Side-chain swaps in a nanobody against a PaaI family thioesterase

A helix-borne glutamine, able to hydrogen bond through both side chain and backbone, marks the site studied on this PaaI family thioesterase from Ferrimonas.

The target sequence is: MNPLDRLDRTRVHHQFCVLCGDQNPLSLGLQFRAGENTEISTSFKGKSALQGYHGILHGGVIGALLDSAMTHCLFNQGIEAVTAEMKVRYLHEIPCDAELKLIARLVTQRKGLYRVQAEIRMAGKPMARSEGKFVIRRTTPV

The starting nanobody, numbered sequentially along its chain, is: QVQLVESGGGLVQAEGSLRLSCLVSGDLFGEFMMGWYRQAPGKQREFVAYILINGYTEYADSVRGRFTISKDNSKKTLYLQMGSLQPEDTAVYYCRLNTPNGYWGQGTQVTVSS

A model of the two together, with the target as the first chain:
């Protein structure tokens, strides 16, 4: 295991994040690991608190998981970016208590515009996919 | 079309220093994170250090405090300054550019004698 890939140096900026923050009591606690060729991944065990329809993982939560994965793919490069556009394709309903794997990778980049893809899998089967366009987060100099 | 060429390896006595360089040809320098890895005979390739696009650095525990990663954007070159070298640092050192296609250098041998 690569010990640098288990801890995200961006925690200072996301410590209260509802997906990955360790100081938000509602946080899902996502911890991403770096793979090869810009890929990042994490495992996530669903909970009934995240359901939409009875027993089914809420579509908005699916979107948030995918966005978090894509954002962390860029964090792992040292890029702070914000989502400009995200397209989500819902392939199958996901049980709210499912064991899931989230995977994201950078597809292209061009002068501050980044295209990132992510996927949620259950037992190796793709359940949802996303593609996002991200732009560098500008810190107001004030 | 992207090539990574390591240099600066060699034979050095224990407690000595070396500086490795990795010259990146092509347009991808500075656009992705880079790092150094090493592989000793009979062992798996292991992580040594990263430098991110924003300049943030990380090190393996075994080299922290002894090695420094840096880059020079004008020369398209990644560096690894290695100090307080020990025989256990003997390995082939590889430069990596972490892109969707992934690129590795050919490696440069570092040998630390006791």
């Amino acid at each position: 295991m690569n010990p640098l890939d288990r801890l995200d140096r961006t925690r200072v900026h996301h410590q209260f994040c509802v997906l990955c923050g360790d100081q938000n009591p509602l946080s899902l606690g996502l911890q991403f690991r770096a793979g090869e060729n810009t890929e990042i991944s994490t495992s996530f065990k669903g909970k009934s608190a995240l359901q939409g329809y009875h027993g089914i993982l809420h579509g908005g939560v699916i979107g948030a998981l995918l966005d978090s994965a894509m954002t962390h793919c860029l964090f792992n490069q040292g890029i702070e970016a914000v989502t400009a556009e995200m397209k989500v394709r819902y392939l199958h309903e996901i049980p709210c208590d499912a064991e899931l794997k989230l995977i994201a990778r950078l597809v292209t980049q061009r002068k501050g515009l980044y295209r990132v893809q992510a996927e949620i899998r259950m037992a190796g089967k793709p359940m949802a996919r996303s593609e996002g366009k991200f732009v560098i987060r500008r810190t107001t100099p004030v | 079309q992207v090539q990574l060429v390591e240099s600066g390896g060699g034979l050095v006595q224990a407690e000595g220093s070396l500086r490795l360089s990795c010259l990146v040809s092509g347009d991808l320098f500075g656009e992705f994170m880079m790092g150094w890895y090493r592989q000793a005979p009979g062992k798996q390739r292991e992580f040594v250090a990263y430098i991110l696009i924003n300049g943030y650095t990380e090190y393996a525990d075994s080299v922290r405090g002894r090695f420094t990663i840096s880059k020079d954007n004008s020369k398209k070159t990644l560096y690894l300054q290695m100090g307080s070298l020990q025989p256990e640092d003997t390995a082939v050192y590889y430069c990596r550019l972490n892109t969707p296609n992934g690129y590795w250098g050919q490696g440069t041998q570092v040998t630390v004698s006791s």

All structures and outcomes here come from computation, and none from experiment. That glutamine, target Q77, meets all three CDR loops of the starting binder. Each round alters the parent sequence, meaning the best design so far.

Round 1 makes the CDR2 swaps E58->W and Y59->F. The glutamate rests against target L4, which the tyrosine only grazes. The computed reading is a probable loss in affinity. The variant has no reliable placement, so any reason is tentative, but tryptophan may be too bulky here.

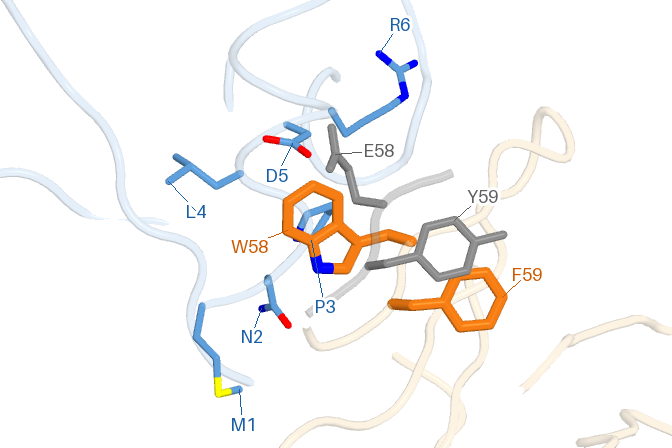
E58->W and Y59->F near target P3, L4 and R6, with old side chains gray, new ones orange and target residues blue. Dashes in these pictures mark polar contacts in a single prediction; a bond that most other predictions lack is treated as absent in the text.

Round 2 pairs F32->M in CDR1 with N98->S in CDR3. The phenylalanine lies against target L106 and Q109, while the asparagine hydrogen bonds to the backbone of target N37 and T38. What the pair does to predicted binding is weaken it. Its geometry is uncertain, though serine may be too short to reach that backbone.

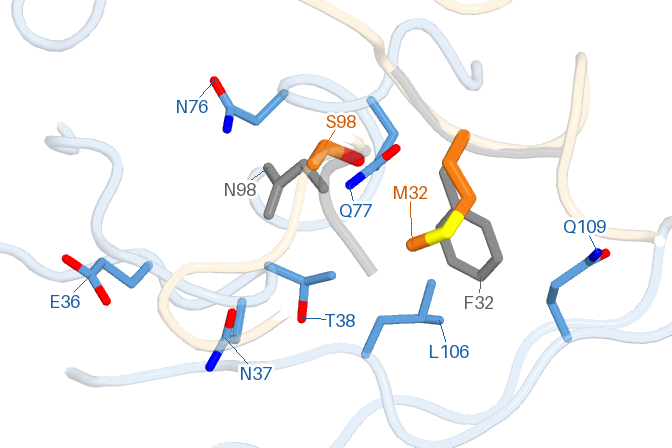
F32->M and N98->S, overlaid on the parent's pose, near target N37, T38 and L106.

Round 3 combines E31->F in CDR1 with N98->R and P100->Q in CDR3. The glutamate hydrogen bonds to target Q109, and the asparagine and proline both meet target T38. Given these swaps, the variant is expected to fall short of the parent sequence in binding. No dependable arrangement emerges, perhaps because longer side chains crowd the target loop.

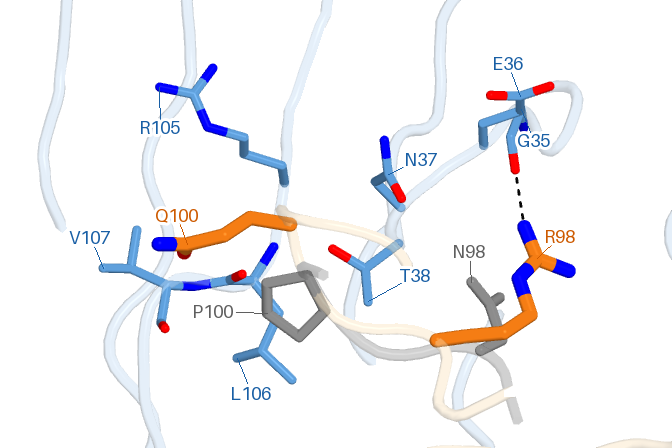
N98->R and P100->Q beside target N37, T38 and L106.

Round 4 tries E58->V and P100->S, replacing side chains that lean on target L4 and T38, respectively. The prediction reads as a likely drop in affinity. The new contacts are unresolved, but losing proline's rigid ring could loosen CDR3.

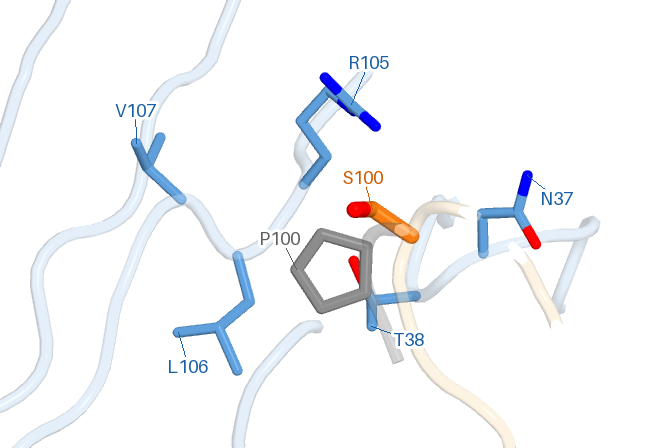
P100->S, superimposed on the parent's pose, near target T38 and L106.

Round 5 revisits those positions with E58->L and P100->H, and adds R96->T in CDR3, where arginine hydrogen bonds to target N37. Their modelled effect is to weaken binding. The binder's position is unclear, although threonine may fail to span the gap that arginine crosses.

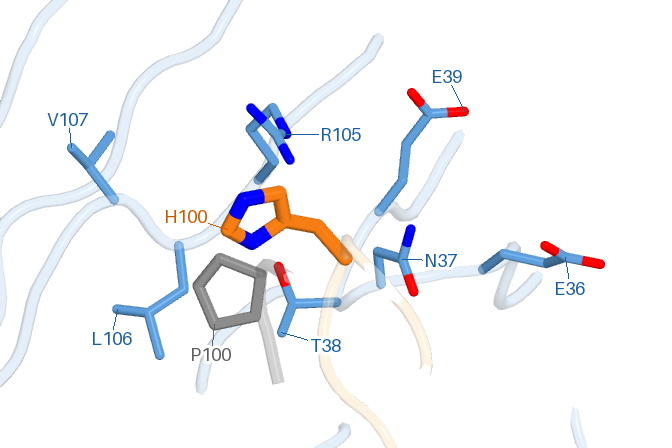
P100->H, laid over the parent's pose, beside target N37, T38 and L106.

Round 6 introduces L52->Y, E58->Y and G102->S. The CDR2 leucine covers target Q77 and G78, the glutamate meets target L4, and the CDR3 glycine skims target N37. With these changes, binding is expected to trail that of the parent sequence. There is no trustworthy structure, but an aromatic ring may fit poorly at position 52.

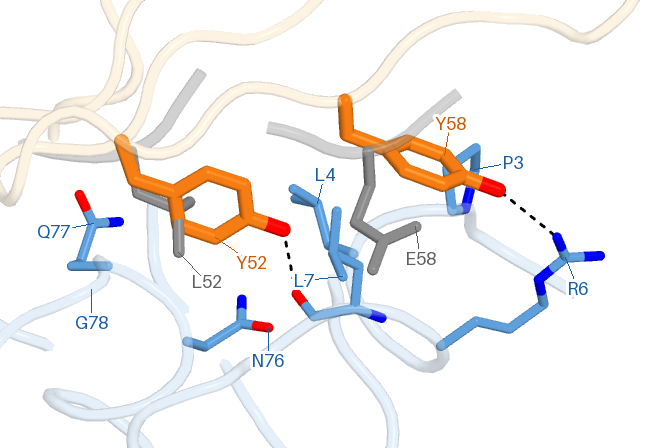
L52->Y and E58->Y with target L4, R6, Q77 and G78.

Round 7 applies E31->Q and Y59->T, altering the hydrogen bond partner of target Q109 and a light contact with target L4. Lower affinity is the probable result, as computed. Glutamine can still hydrogen bond in principle, and without a settled pose the loss goes unexplained.

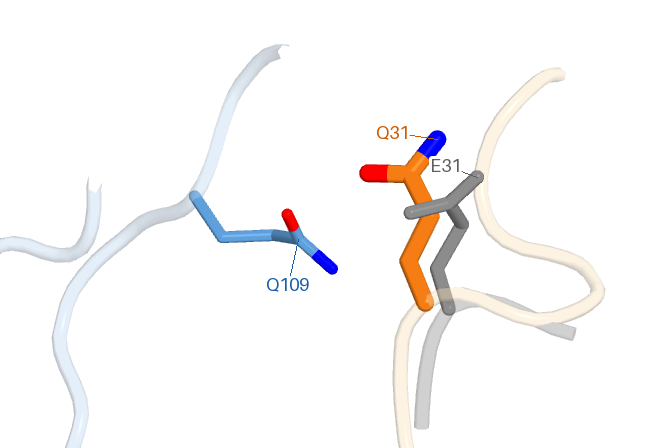
E31->Q beside target Q109.

Round 8 brings Y50->H and L52->G to CDR2 and N101->Y to CDR3. The old tyrosine touches target L4, the leucine target Q77 and G78, and the asparagine, faintly, target N37. What these swaps do in the model is weaken binding. The complex is poorly defined; glycine plausibly gives up useful packing and makes CDR2 more flexible.

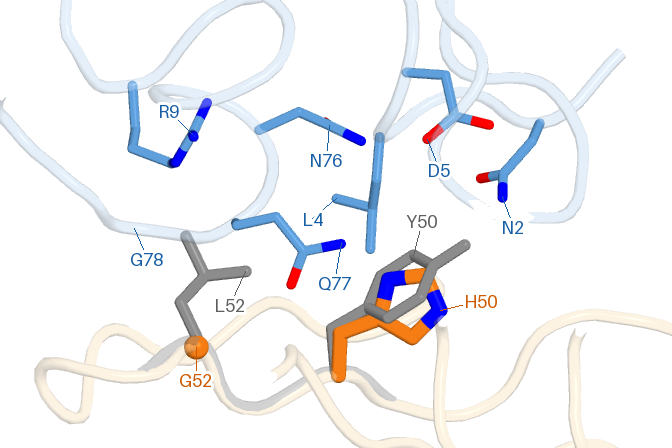
Y50->H and L52->G, overlaid on the parent's pose, near target L4, Q77 and G78.

Round 9 uses F32->H and N98->T, changing the ring against target L106 and the amide bonded to the backbone of target N37 and T38. Given both, the variant is expected to bind less well than the parent sequence, still the starting design. Its contacts cannot be assigned, but threonine, like serine and arginine, may not reproduce asparagine's bonding geometry.

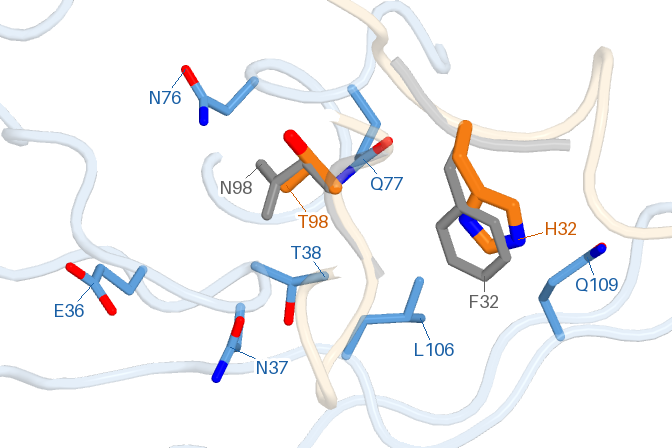
F32->H and N98->T, set on the parent's pose, near target N37, T38 and L106.

Round 10 makes E31->L, R96->Y and T99->S. The glutamate and arginine hydrogen bond to target Q109 and N37, respectively, and the CDR3 threonine brushes target N37 and T38. The computed reading is a large gain in affinity, and this variant becomes the parent sequence.

Binder Y96 now packs against target L4 and hydrogen bonds to both the side chain and backbone of target N37. Binder L31 gives up the bond to target Q109, binder S99 stays peripheral, and binder E58 gains a salt bridge to target R6. Tyrosine seems suited to a spot that calls for both a nonpolar face and a polar tip, although its share of the gain cannot be separated from the others.

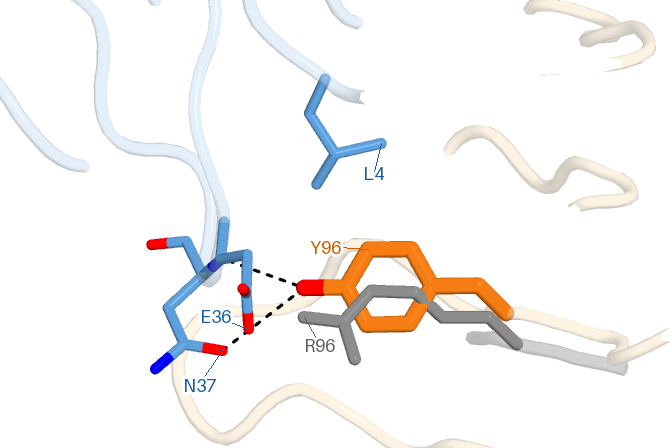
R96->Y with target L4, E36 and N37.

Round 11 tests F32->L, Y96->D and S99->N. The phenylalanine now sits on target Q77 and L106, the tyrosine spans target L4 and N37, and the serine makes little contact. The predicted effect is to weaken binding greatly. No firm placement results, but aspartate would presumably bring charge near the target leucine while lacking tyrosine's reach.

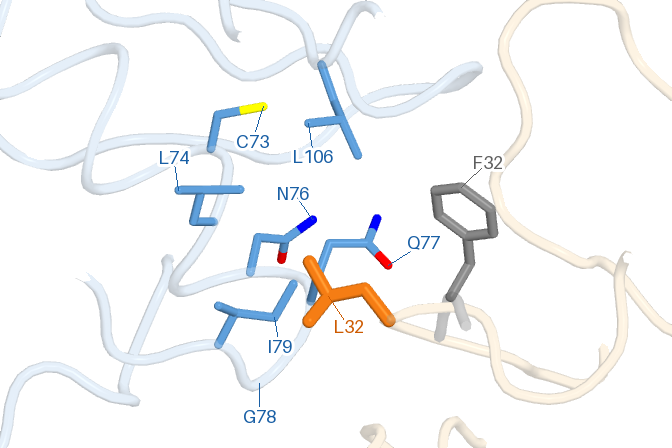
F32->L, superimposed on the parent's pose, near target Q77 and L106.

Round 12 changes CDR1 through L31->H and M33->Y. The leucine hardly reaches target Q109, while the methionine lies against target Q77 and bonds to it through its own backbone. With this pair, the variant is expected to fall below the parent sequence in binding. Binder H31 packs and hydrogen bonds with target Q109, and binder Y33 keeps methionine's contacts while adding target N76, but the salt bridge to target R6 disappears. These contacts do not clearly explain the decline.

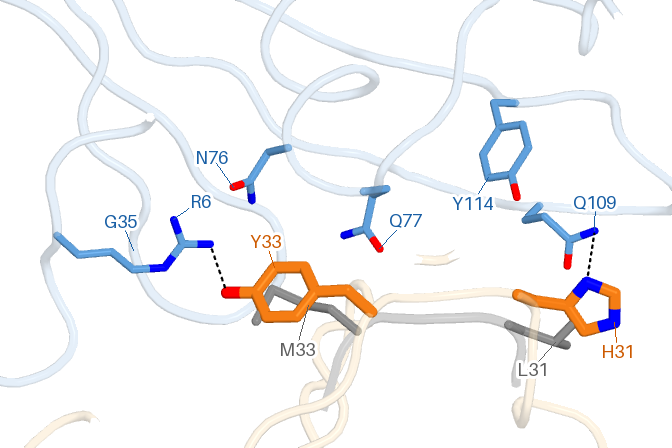
L31->H and M33->Y with target N76, Q77 and Q109.

Round 13 places L52->I and I53->W in CDR2. The leucine covers target Q77 and G78, and the isoleucine nestles against target Q77 and I79, bonding backbone to backbone with the former. The prediction points to a large loss in affinity. The fit is undetermined, though tryptophan's bulk or the branching of the new isoleucine could disturb that backbone pairing.

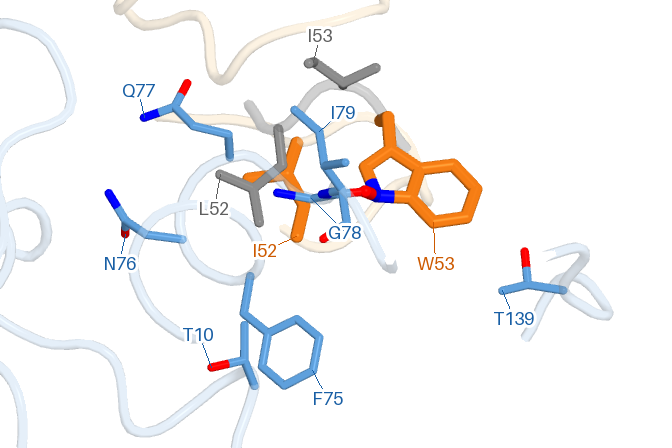
L52->I and I53->W beside target Q77, G78 and I79.

Round 14 joins L31->K, at the fringe near target Q109, with I53->Y, at the contact with target Q77 and I79. What they do to modelled binding is weaken it sharply. No credible pose is found, and the result again suggests limited room for an aromatic ring at position 53.

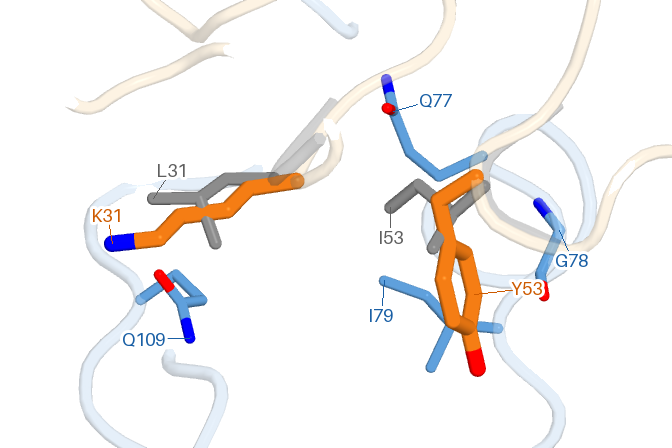
L31->K and I53->Y, laid over the parent's pose, near target Q77, I79 and Q109.

Round 15 makes I53->V and Y56->L in CDR2. The isoleucine meets target Q77 and I79, whereas the tyrosine has no lasting target contact in this parent. Given these swaps, the variant is expected to surpass the parent sequence in binding, and both are carried forward.

Binder V53 preserves the packing and backbone bond, and binder L56 makes no steady contact either. Binder framework residue W104 now reaches target L4, while the salt bridge to target R6 is lost and so appears dispensable. Smaller side chains may let the nanobody seat better, but neither swap is tested alone.

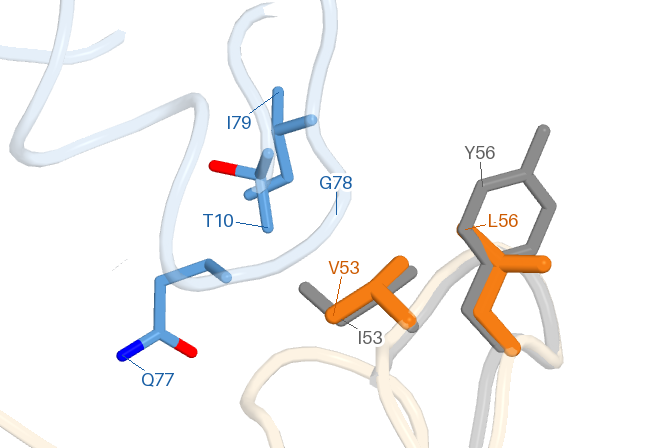
I53->V and Y56->L with target T10, Q77 and I79.

Round 16 combines L52->Y, Y96->N and S99->E. The leucine rests on target Q77 and G78, the tyrosine links target L4 and N37, and the serine grazes target N37 and T38. The computed reading is a steep loss in affinity. The new contacts are unknown, but crowding at position 52 and removal of the ring at 96 are both plausible causes.

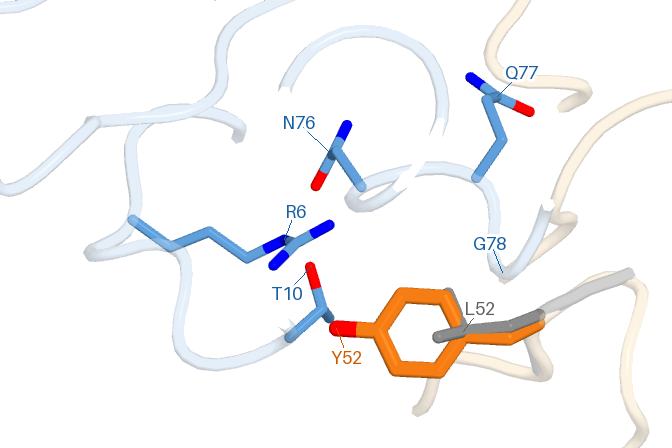
L52->Y, overlaid on the parent's pose, near target N76, Q77 and G78.

The best design overall is that of round 15, carrying E31->L, I53->V, Y56->L, R96->Y and T99->S. It is predicted to bind far better than the start, with an interface modelled at moderate confidence.

Its sequence is: QVQLVESGGGLVQAEGSLRLSCLVSGDLFGLFMMGWYRQAPGKQREFVAYILVNGLTEYADSVRGRFTISKDNSKKTLYLQMGSLQPEDTAVYYCYLNSPNGYWGQGTQVTVSS

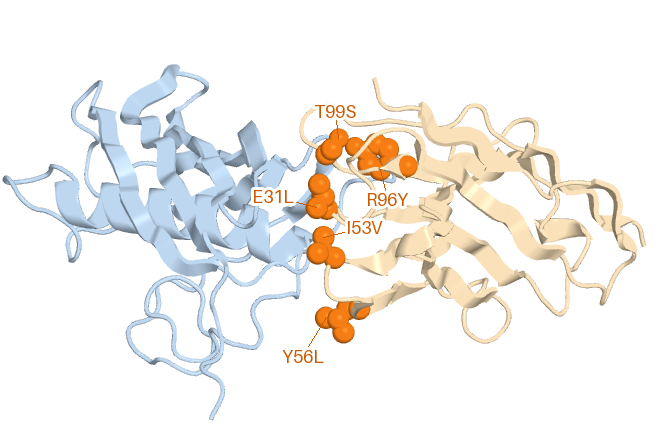
The final complex, with the target pale blue, the binder pale orange and side chains that differ from the start as orange spheres.

The predictions favor a binder that surrounds target Q77 with backbone hydrogen bonds from positions 33, 53 and 98, supported by nonpolar packing from its own F32, M33, L52 and a compact aliphatic residue at 53. At the target's N37 and T38 loop, they favor tyrosine at binder position 96, asparagine at 98 and proline at 100. That tyrosine joins binder framework residues Y37 and W104 in covering target L4 with aromatic rings, while neither a hydrogen bond to target Q109 nor a salt bridge to target R6 seems necessary.

Because every swap comes in combination, the cautions are inferences. The predictions disfavor variants with aromatic bulk at 52 or 53, short polar side chains at 96, or replacements for binder F32, L52, N98 and P100.